Substitutions in a minibinder against a DUF4262 domain-containing protein

The target was a DUF4262 domain-containing protein from Amycolatopsis.

Target sequence: MCFECENRDRPGYVKRLRAGVADRGWLVQGVAAAGPYPPWAYTIGLSGYGLPELVVTGLPALAAGSLLNTLAARSLHGPPFSAGDRVPLREGPLVEVVELAEPSAHLHFAVALYGPEIRALQAVHADAQGRWPWSSDFRDGEGGQPVLGVRRVR

Starting binder sequence: NSIYDYIKVPKWKPDMDIDKVADDTIDDIKDFLKENGIDLDEVKDTLKKVIKEFILRMSKGLMTGMLLRIPLKSGKIQEFNLEEKDEDDN

Co-folded model of the target and the binder:
């Protein structure tokens, strides 16, 4: 019998998340693909520094984790990101930042730690040909990157 | 409306047989699934795939957890949250 598997509950996990944030600065929560919904991930902990959490959609777990940890470190140690920013990455996709319209509808574990008034920014990425999800040709028309906010044209 | 079954997954190690670890993890929870009316055959393949992916991609501390949602034949959504075991459990 696996006692840890049987004692799983939301308050216990939230307590471990809070401890992990205290230890590491931020954590990354993944969400696996589910039917028509692509995989996605978000940070938990940047809210404690007065910063928005960061979100990616439509990337496999390794790429999502790498991207979020890179951007979280830059958010903490550099100028804050703003909606509309194009973010240069030494290794990784071209990124444009979009503010989430309803973070509390998506980032459930971050809300559990910080309440419903958190802010969040999505790192929207281009495909290998430099196309964006707001274009019908993104990933040759296959899509797969939901954008959780309204893109602001500069 | 959601069931939060949090599964502790062993931390990746260089000589780990990831396929066997995923099978063992599922075997460890099969009685829990049965007790909660969850048909193992409906979740096993998806759960194994995600456990293996989680181990492989979490080994460098890139993610702390992975939420998995599996639609069942009943129409309900079964949720699992994968989490690395505490380092003190090594």
């Amino acid at each position: 019998m696996c006692f840890e598997c049987e004692n799983r509950d939301r308050p216990g996990y939230v307590k471990r998340l809070r401890a992990g944030v205290a230890d590491r600065g931020w954590l990354v929560q993944g969400v696996a693909a589910a039917g028509p919904y692509p995989p996605w991930a978000y940070t938990i902990g940047l809210s404690g520094y007065g910063l928005p959490e960061l979100v990616v959609t439509g990337l496999p777990a390794l790429a999502a984790g790498s991207l979020l940890n890179t951007l979280a470190a830059r958010s903490l140690h550099g100028p804050p990101f703003s909606a509309g920013d194009r973010v240069p990455l030494r290794e990784g996709p071209l990124v444009e930042v979009v503010e989430l319209a309803e973070p509390s509808a998506h980032l459930h574990f971050a809300v559990a730690l910080y309440g419903p008034e958190i802010r969040a920014l999505q790192a929207v990425h281009a495909d290998a040909q430099g196309r964006w999800p707001w274009s019908s040709d993104f990933r040759d028309g296959e899509g797969g990157q939901p954008v959780l906010g309204v893109r602001r044209v500069r | 409306n959601s069931i939060y079954d949090y599964i502790k997954v062993p931390k990746w190690k260089p000589d780990m047989d990831i396929d066997k670890v995923a099978d063992d993890t599922i075997d460890d929870i099969k009685d829990f699934l049965k007790e909660n009316g969850i048909d193992l055959d409906e979740v096993k393949d998806t759960l194994k795939k995600v456990i293996k992916e989680f181990i492989l991609r979490m080994s460098k501390g890139l993610m702390t957890g992975m939420l998995l949602r599996i639609p069942l034949k009943s129409g309900k959504i079964q949720e699992f949250n994968l989490e690395e075991k505490d380092e003190d459990d090594n």

All structures and outcomes described here were computed from models of the binding interface, and none was measured.

1. The first candidate carried N81Y, in the binder's third strand, where asparagine lay against target Y13 and F109 and hydrogen-bonded to target Q29. It was a much poorer predicted binder than the starting design. Of those contacts, tyrosine kept only F109, suggesting that its ring was too large to sit where the small amide had reached Q29.

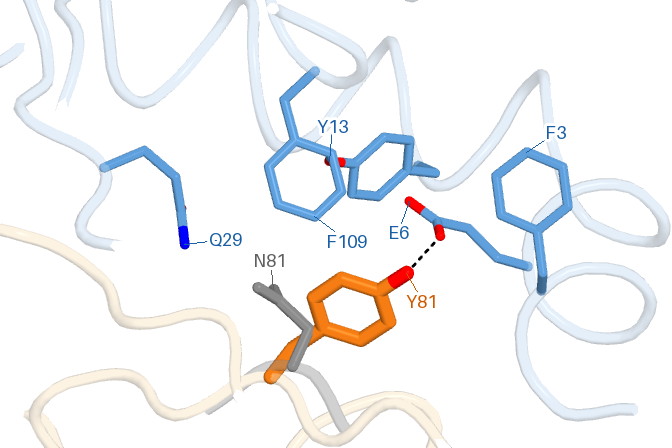
N81Y near target Y13, Q29 and F109, with the old side chain gray, the new one orange and target residues blue. These views use one predicted model apiece and draw its polar contacts as dashes; the text follows the consensus of the predictions, so the two can differ.

2. N81H replaced the same asparagine with histidine, which can also donate and accept hydrogen bonds. The result was a poorer predicted binder, and N81 stayed. Histidine retained target Y13 and the bond to Q29 but lost F109. Keeping that bond may explain why it cost less than tyrosine.

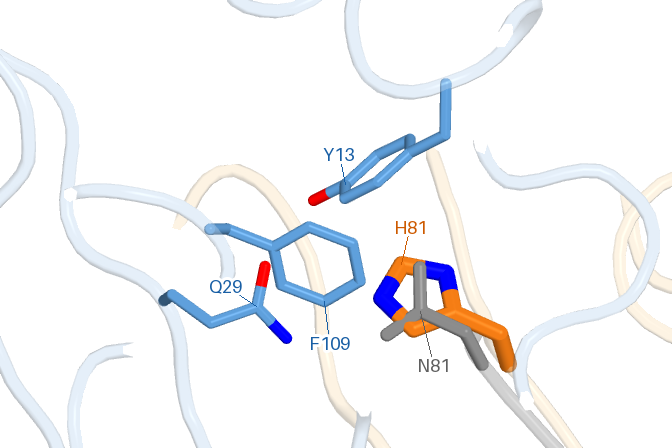
N81H beside target Y13, Q29 and F109.

3. G65D/L82V changed a second-strand glycine, whose backbone paired with target G30, and a third-strand leucine with no persistent target contact. This candidate was a much poorer predicted binder and could not be placed reliably on the target. Burying a charge beside the paired strands may have been costly, but neither substitution was tested alone.

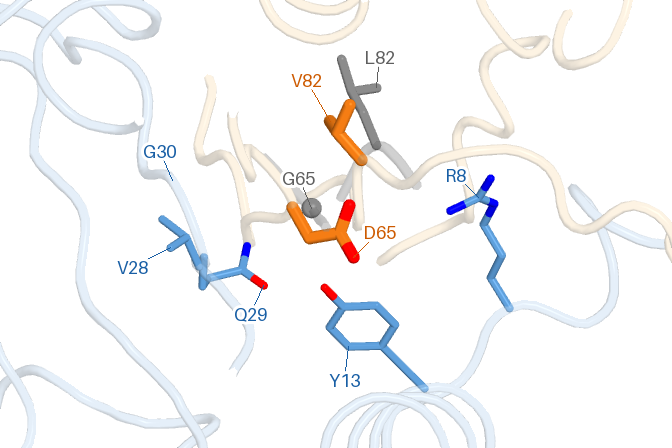
G65D/L82V laid onto the earlier design's pose, near target V28, Q29 and G30.

4. I7P put proline into the first strand, where isoleucine had made no lasting contact with the target. The candidate was a comparable predicted binder and was not kept. The binder shifted on the target, but proline found no steady partner either, so this side chain seemed to contribute little directly.

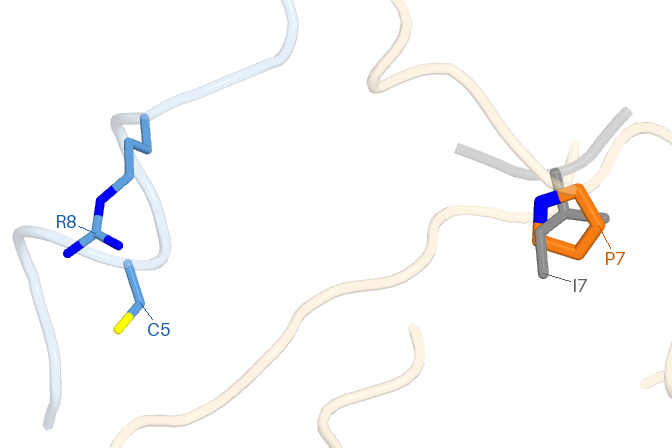
I7P with target C5 and R8.

5. G61L altered a glycine in the loop before the second strand, which had no regular contact with the target. It gave a much poorer predicted binder whose placement was uncertain. Glycine permits backbone angles that leucine disfavors, so the substitution may have distorted the loop carrying binder L62, M63 and T64 to the target.

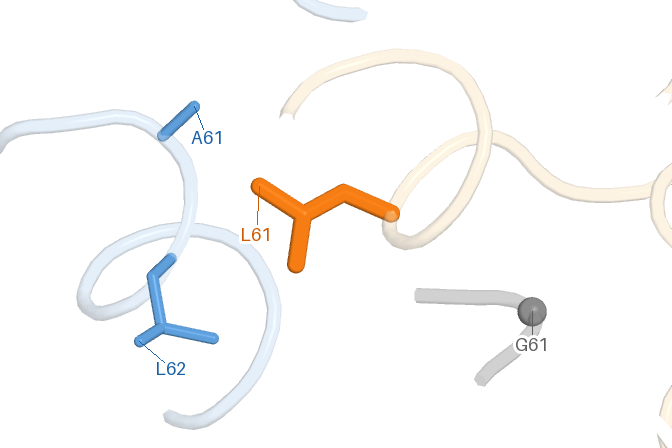
G61L superimposed on the earlier design's pose, with target A61 and L62.

6. G65Y placed tyrosine at the glycine paired with target G30. As a predicted binder it was about equal to the starting design, which remained the best design so far. Tyrosine touched target L17, L27 and Q29, and its backbone bonded to V28 and G30. However, the binder shifted, and its N81 and E83 lost contact with target Y13, perhaps offsetting the gains. Bulk alone was therefore an unlikely explanation for candidate 3.

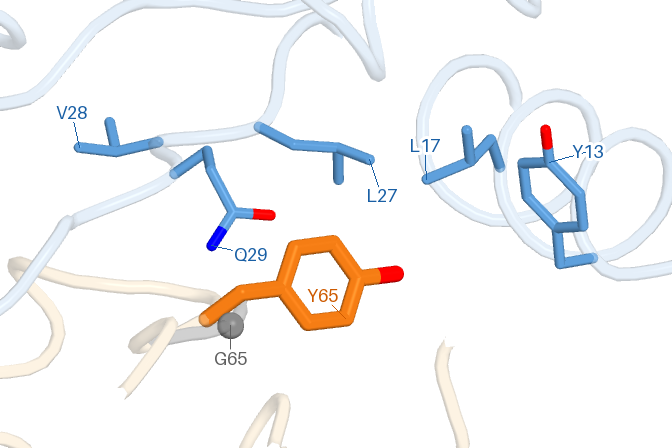
G65Y among target Y13, L17, L27, V28 and Q29.

7. D5K reversed the charge of a first-strand residue that had no steady partner on the target. This was a better predicted binder and became the best design so far. Lysine made no lasting contact either. Elsewhere, binder T64 gained a hydrogen bond to the backbone of target V28, and binder E83 approached the similarly charged target D9. These contacts did not explain the improvement, which may have been indirect.

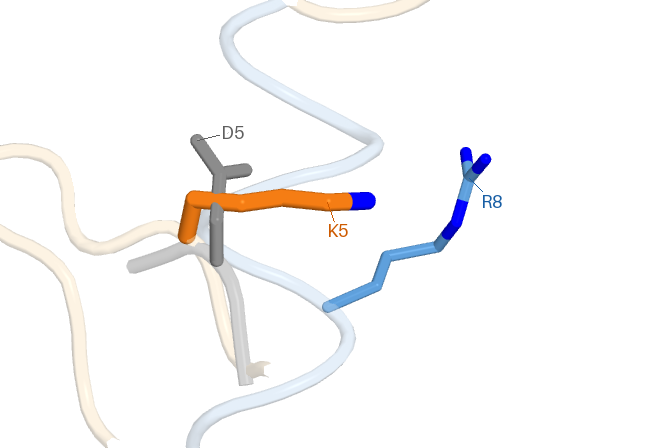
D5K with target R8.

8. I3V/Y6N shortened two first-strand side chains. In the D5K design, binder I3 touched target F3, and binder Y6 rested against target D9, R10 and Y13. The pair made a better predicted binder, and both were carried forward. Valine only grazed target E6, while asparagine formed hydrogen bonds with target D9 involving the backbone of each. Binder Y4 now lay against target D9, R10 and F109. The strand may have settled more snugly, though neither substitution could be credited alone.

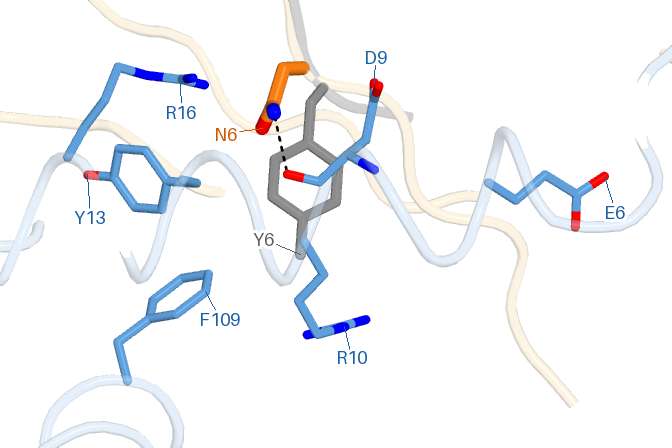
Y6N near target D9, R10 and Y13.

9. V3H/E83I replaced the valine that grazed target E6 and a third-strand glutamate that touched target Y13 and formed a salt bridge with R16. The candidate was a similar predicted binder and was set aside. Histidine had no steady contact, while isoleucine lay against Y13 and R16. Nonpolar contact, with a new bond from the backbone of binder E84 to target R16, may have made up for the salt bridge.

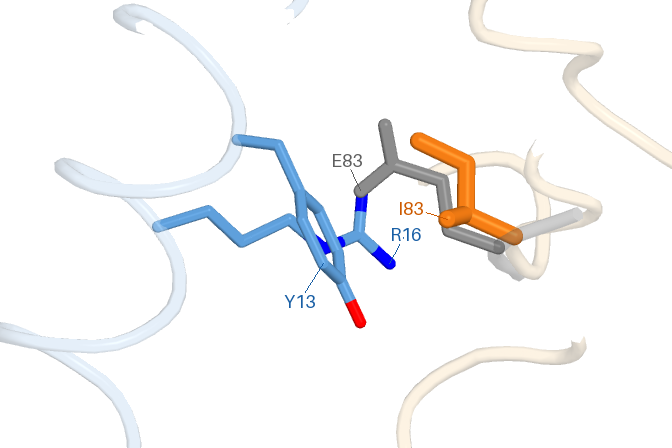
E83I beside target Y13 and R16.

10. V3L/Y4F enlarged the same valine and removed the hydroxyl from binder Y4, which touched target D9, R10 and F109. Predicted binding was essentially unchanged, and neither substitution was kept. Leucine found no lasting partner, whereas phenylalanine preserved the tyrosine's contacts, suggesting that the ring mattered more than its hydroxyl.

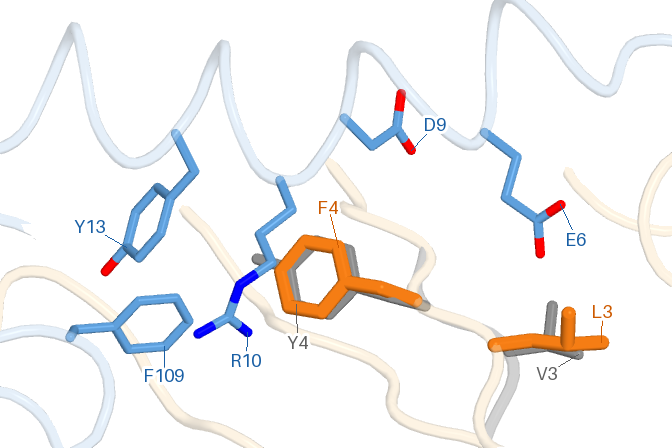
V3L/Y4F with target E6, D9, R10 and F109.

11. R69K exchanged one positive side chain for another in the second strand, where arginine only brushed target A34. It yielded an equivalent predicted binder, so arginine stayed. Lysine brushed A34 just as lightly, as might be expected of a conservative change at the rim of an interface.

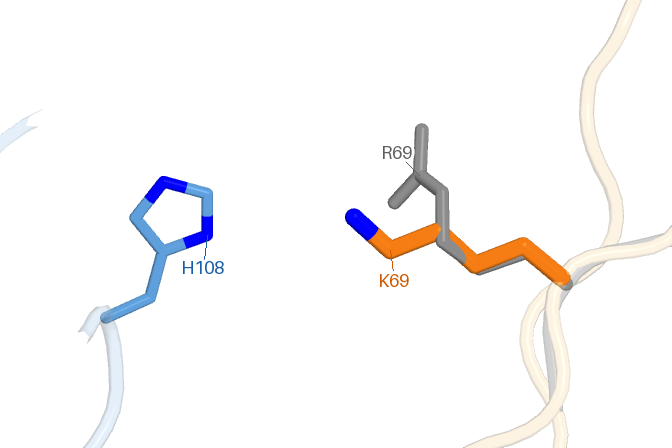
R69K with target H108.

12. S2V replaced a serine near the binder's amino terminus that made no consistent contact with the target. The candidate was neither a better nor a poorer predicted binder and was not retained. Although valine generally suits strands, it gained no steady contact here.

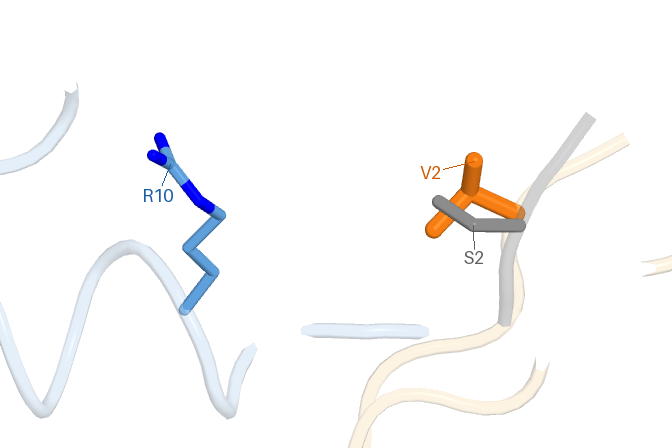
S2V with target R10.

13. T64L/L67I changed residues at both ends of the backbone pairing. Binder T64, in the loop, touched target L27 and bonded to V28, while binder L67, in the second strand, touched target V31 and bonded to G30 and A32. This was a poorer predicted binder than the best design so far. Yet the backbone bonds survived, the new leucine also reached target Y13 and L17, and isoleucine reached F109. Binder N81 lost target F109, but that had also happened without penalty in candidates 9 to 11. The contacts thus left the decline unexplained, and either substitution could have caused it.

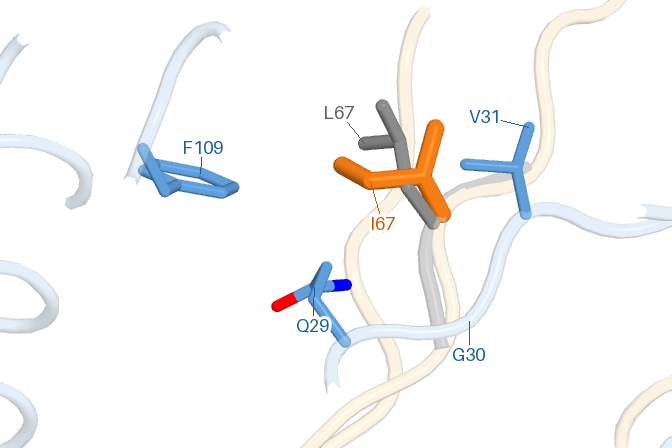
L67I near target Q29, G30, V31 and F109.

14. E35M/E79L removed two negative charges. Binder E35, in the first helix, lightly touched target M1, and binder E79, in the third strand, formed a salt bridge with target R10. The outcome was a comparable predicted binder, which was not carried forward. Neither new side chain held a target contact, so the salt bridge appeared dispensable, at least in this combination.

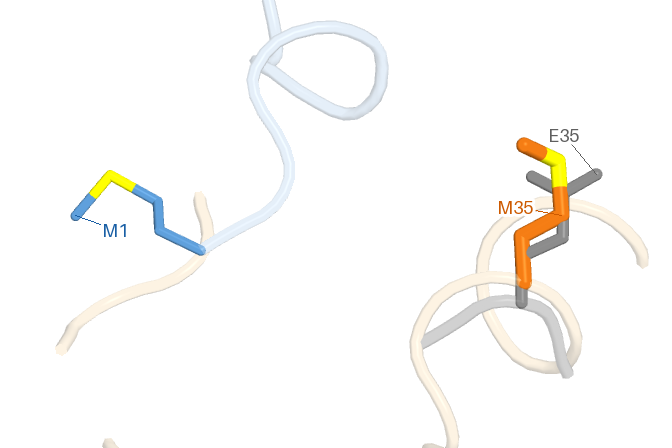
E35M with target M1.

15. L68S put a small polar residue in place of a second-strand leucine that rested on target A32. As a predicted binder the candidate was level with the best design so far, and leucine stayed. Serine only skimmed A32, and binder M66 lost contact with target G30 and V31. Backbone pairing may have mattered more here than this side-chain packing.

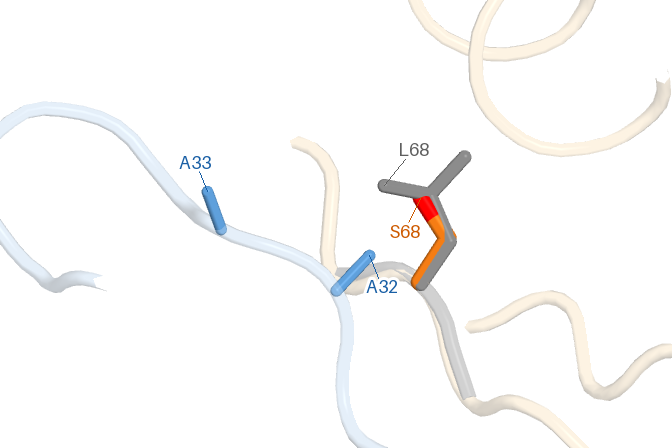
L68S beside target A32 and A33.

16. E83W replaced the glutamate that touched target Y13 and paired with the charge of R16, this time as a single substitution. Predicted binding stayed about the same, and glutamate was retained. Tryptophan lay against both residues, binder D86 took up a salt bridge with target R16, and binder K8 no longer sat near that like charge. These changes plausibly balanced the lost ion pair.

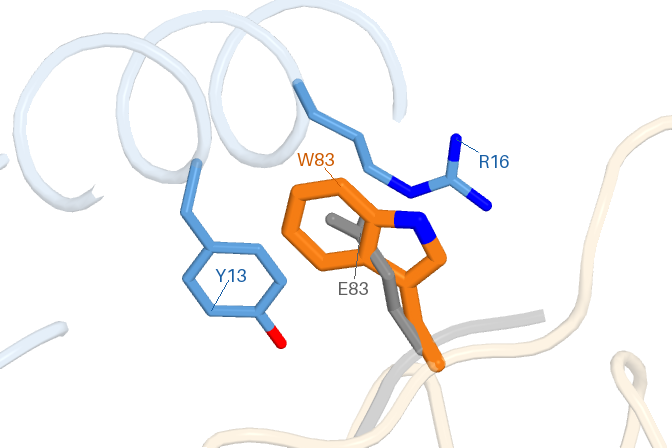
E83W beside target Y13 and R16.

17. Y4F/E83Y changed both the tyrosine lying against target D9, R10 and F109 and the glutamate beside target Y13 and R16. This too was a similar predicted binder and was not kept. Phenylalanine held the ring's contacts and added a hydrogen bond from its backbone to target N7. The new tyrosine touched Y13 and R16, while binder D86 again supplied a salt bridge. Position 83 seemed able to trade charge for packing.

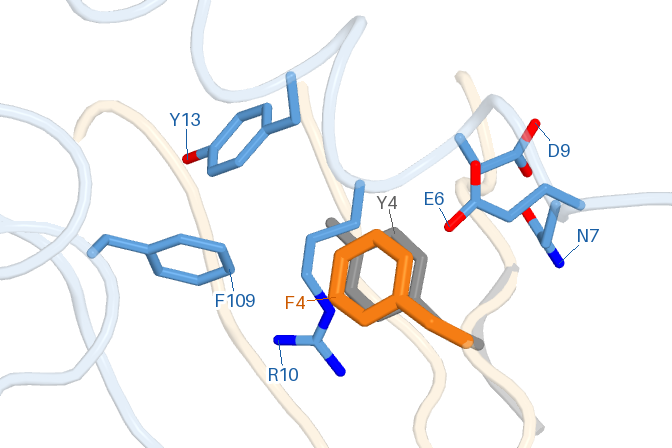
Y4F near target N7, D9, R10 and F109.

18. R57V shortened an arginine in the second helix that, in the best design so far, made only glancing contact with target L62. The candidate was a better predicted binder and was kept. Valine nestled against target A61 and L62, and binder K60 also reached target L62, although binder M66 lost target V31. A compact hydrophobic side chain probably suited this nonpolar patch better than a long, charged one.

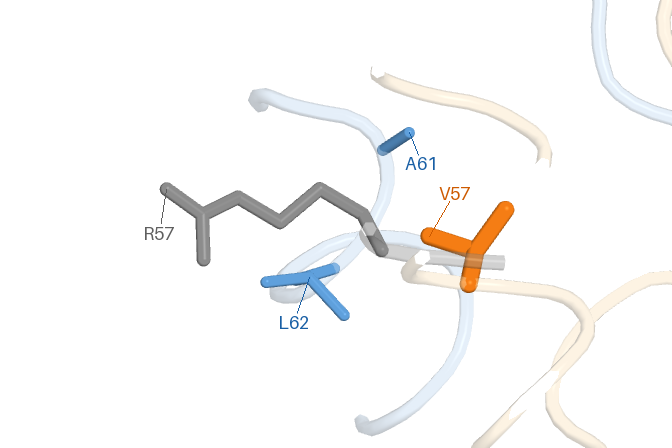
R57V beside target A61 and L62.

The best design overall was candidate 18, which carried I3V/D5K/Y6N/R57V. It was a much better predicted binder than the starting design, and its interface was modelled with confidence.

Final binder sequence: NSVYKNIKVPKWKPDMDIDKVADDTIDDIKDFLKENGIDLDEVKDTLKKVIKEFILVMSKGLMTGMLLRIPLKSGKIQEFNLEEKDEDDN

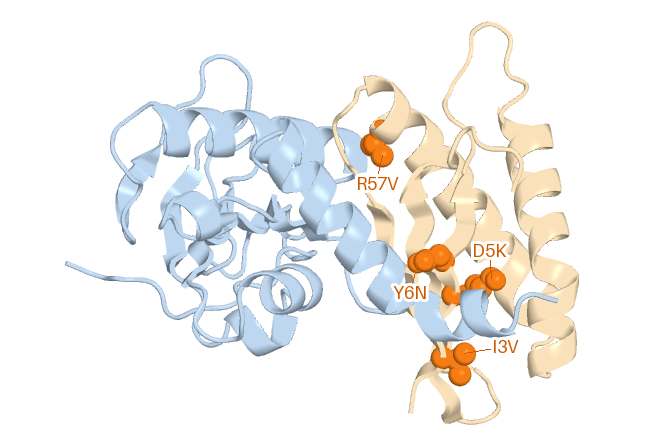
The final complex, with the target pale blue, the binder pale orange and the side chains of I3V/D5K/Y6N/R57V as orange spheres.

The predictions favored a binder that paired its backbone with the target's strand, through binder T64, G65 and L67 against target V28, G30 and A32. Nearby, binder M63 supplied a nonpolar side chain to target V28, G30 and A61. At position 81 they preferred the small amide of asparagine, bonded to target Q29 beside Y13 and F109, and at position 57 a compact hydrophobic residue against target A61 and L62. The favored first strand combined V3, K5 and N6, with N6 bonded to target D9 and an aromatic ring at position 4 against target D9, R10 and F109. Position 83 accepted either an acid or a sizeable nonpolar or aromatic side chain beside target Y13 and R16.

The changes to avoid, on these predictions, were histidine or tyrosine at 81, leucine in place of the loop glycine at 61, and the combinations G65D/L82V and T64L/L67I. Added contact around the paired strands did not by itself make a better predicted binder.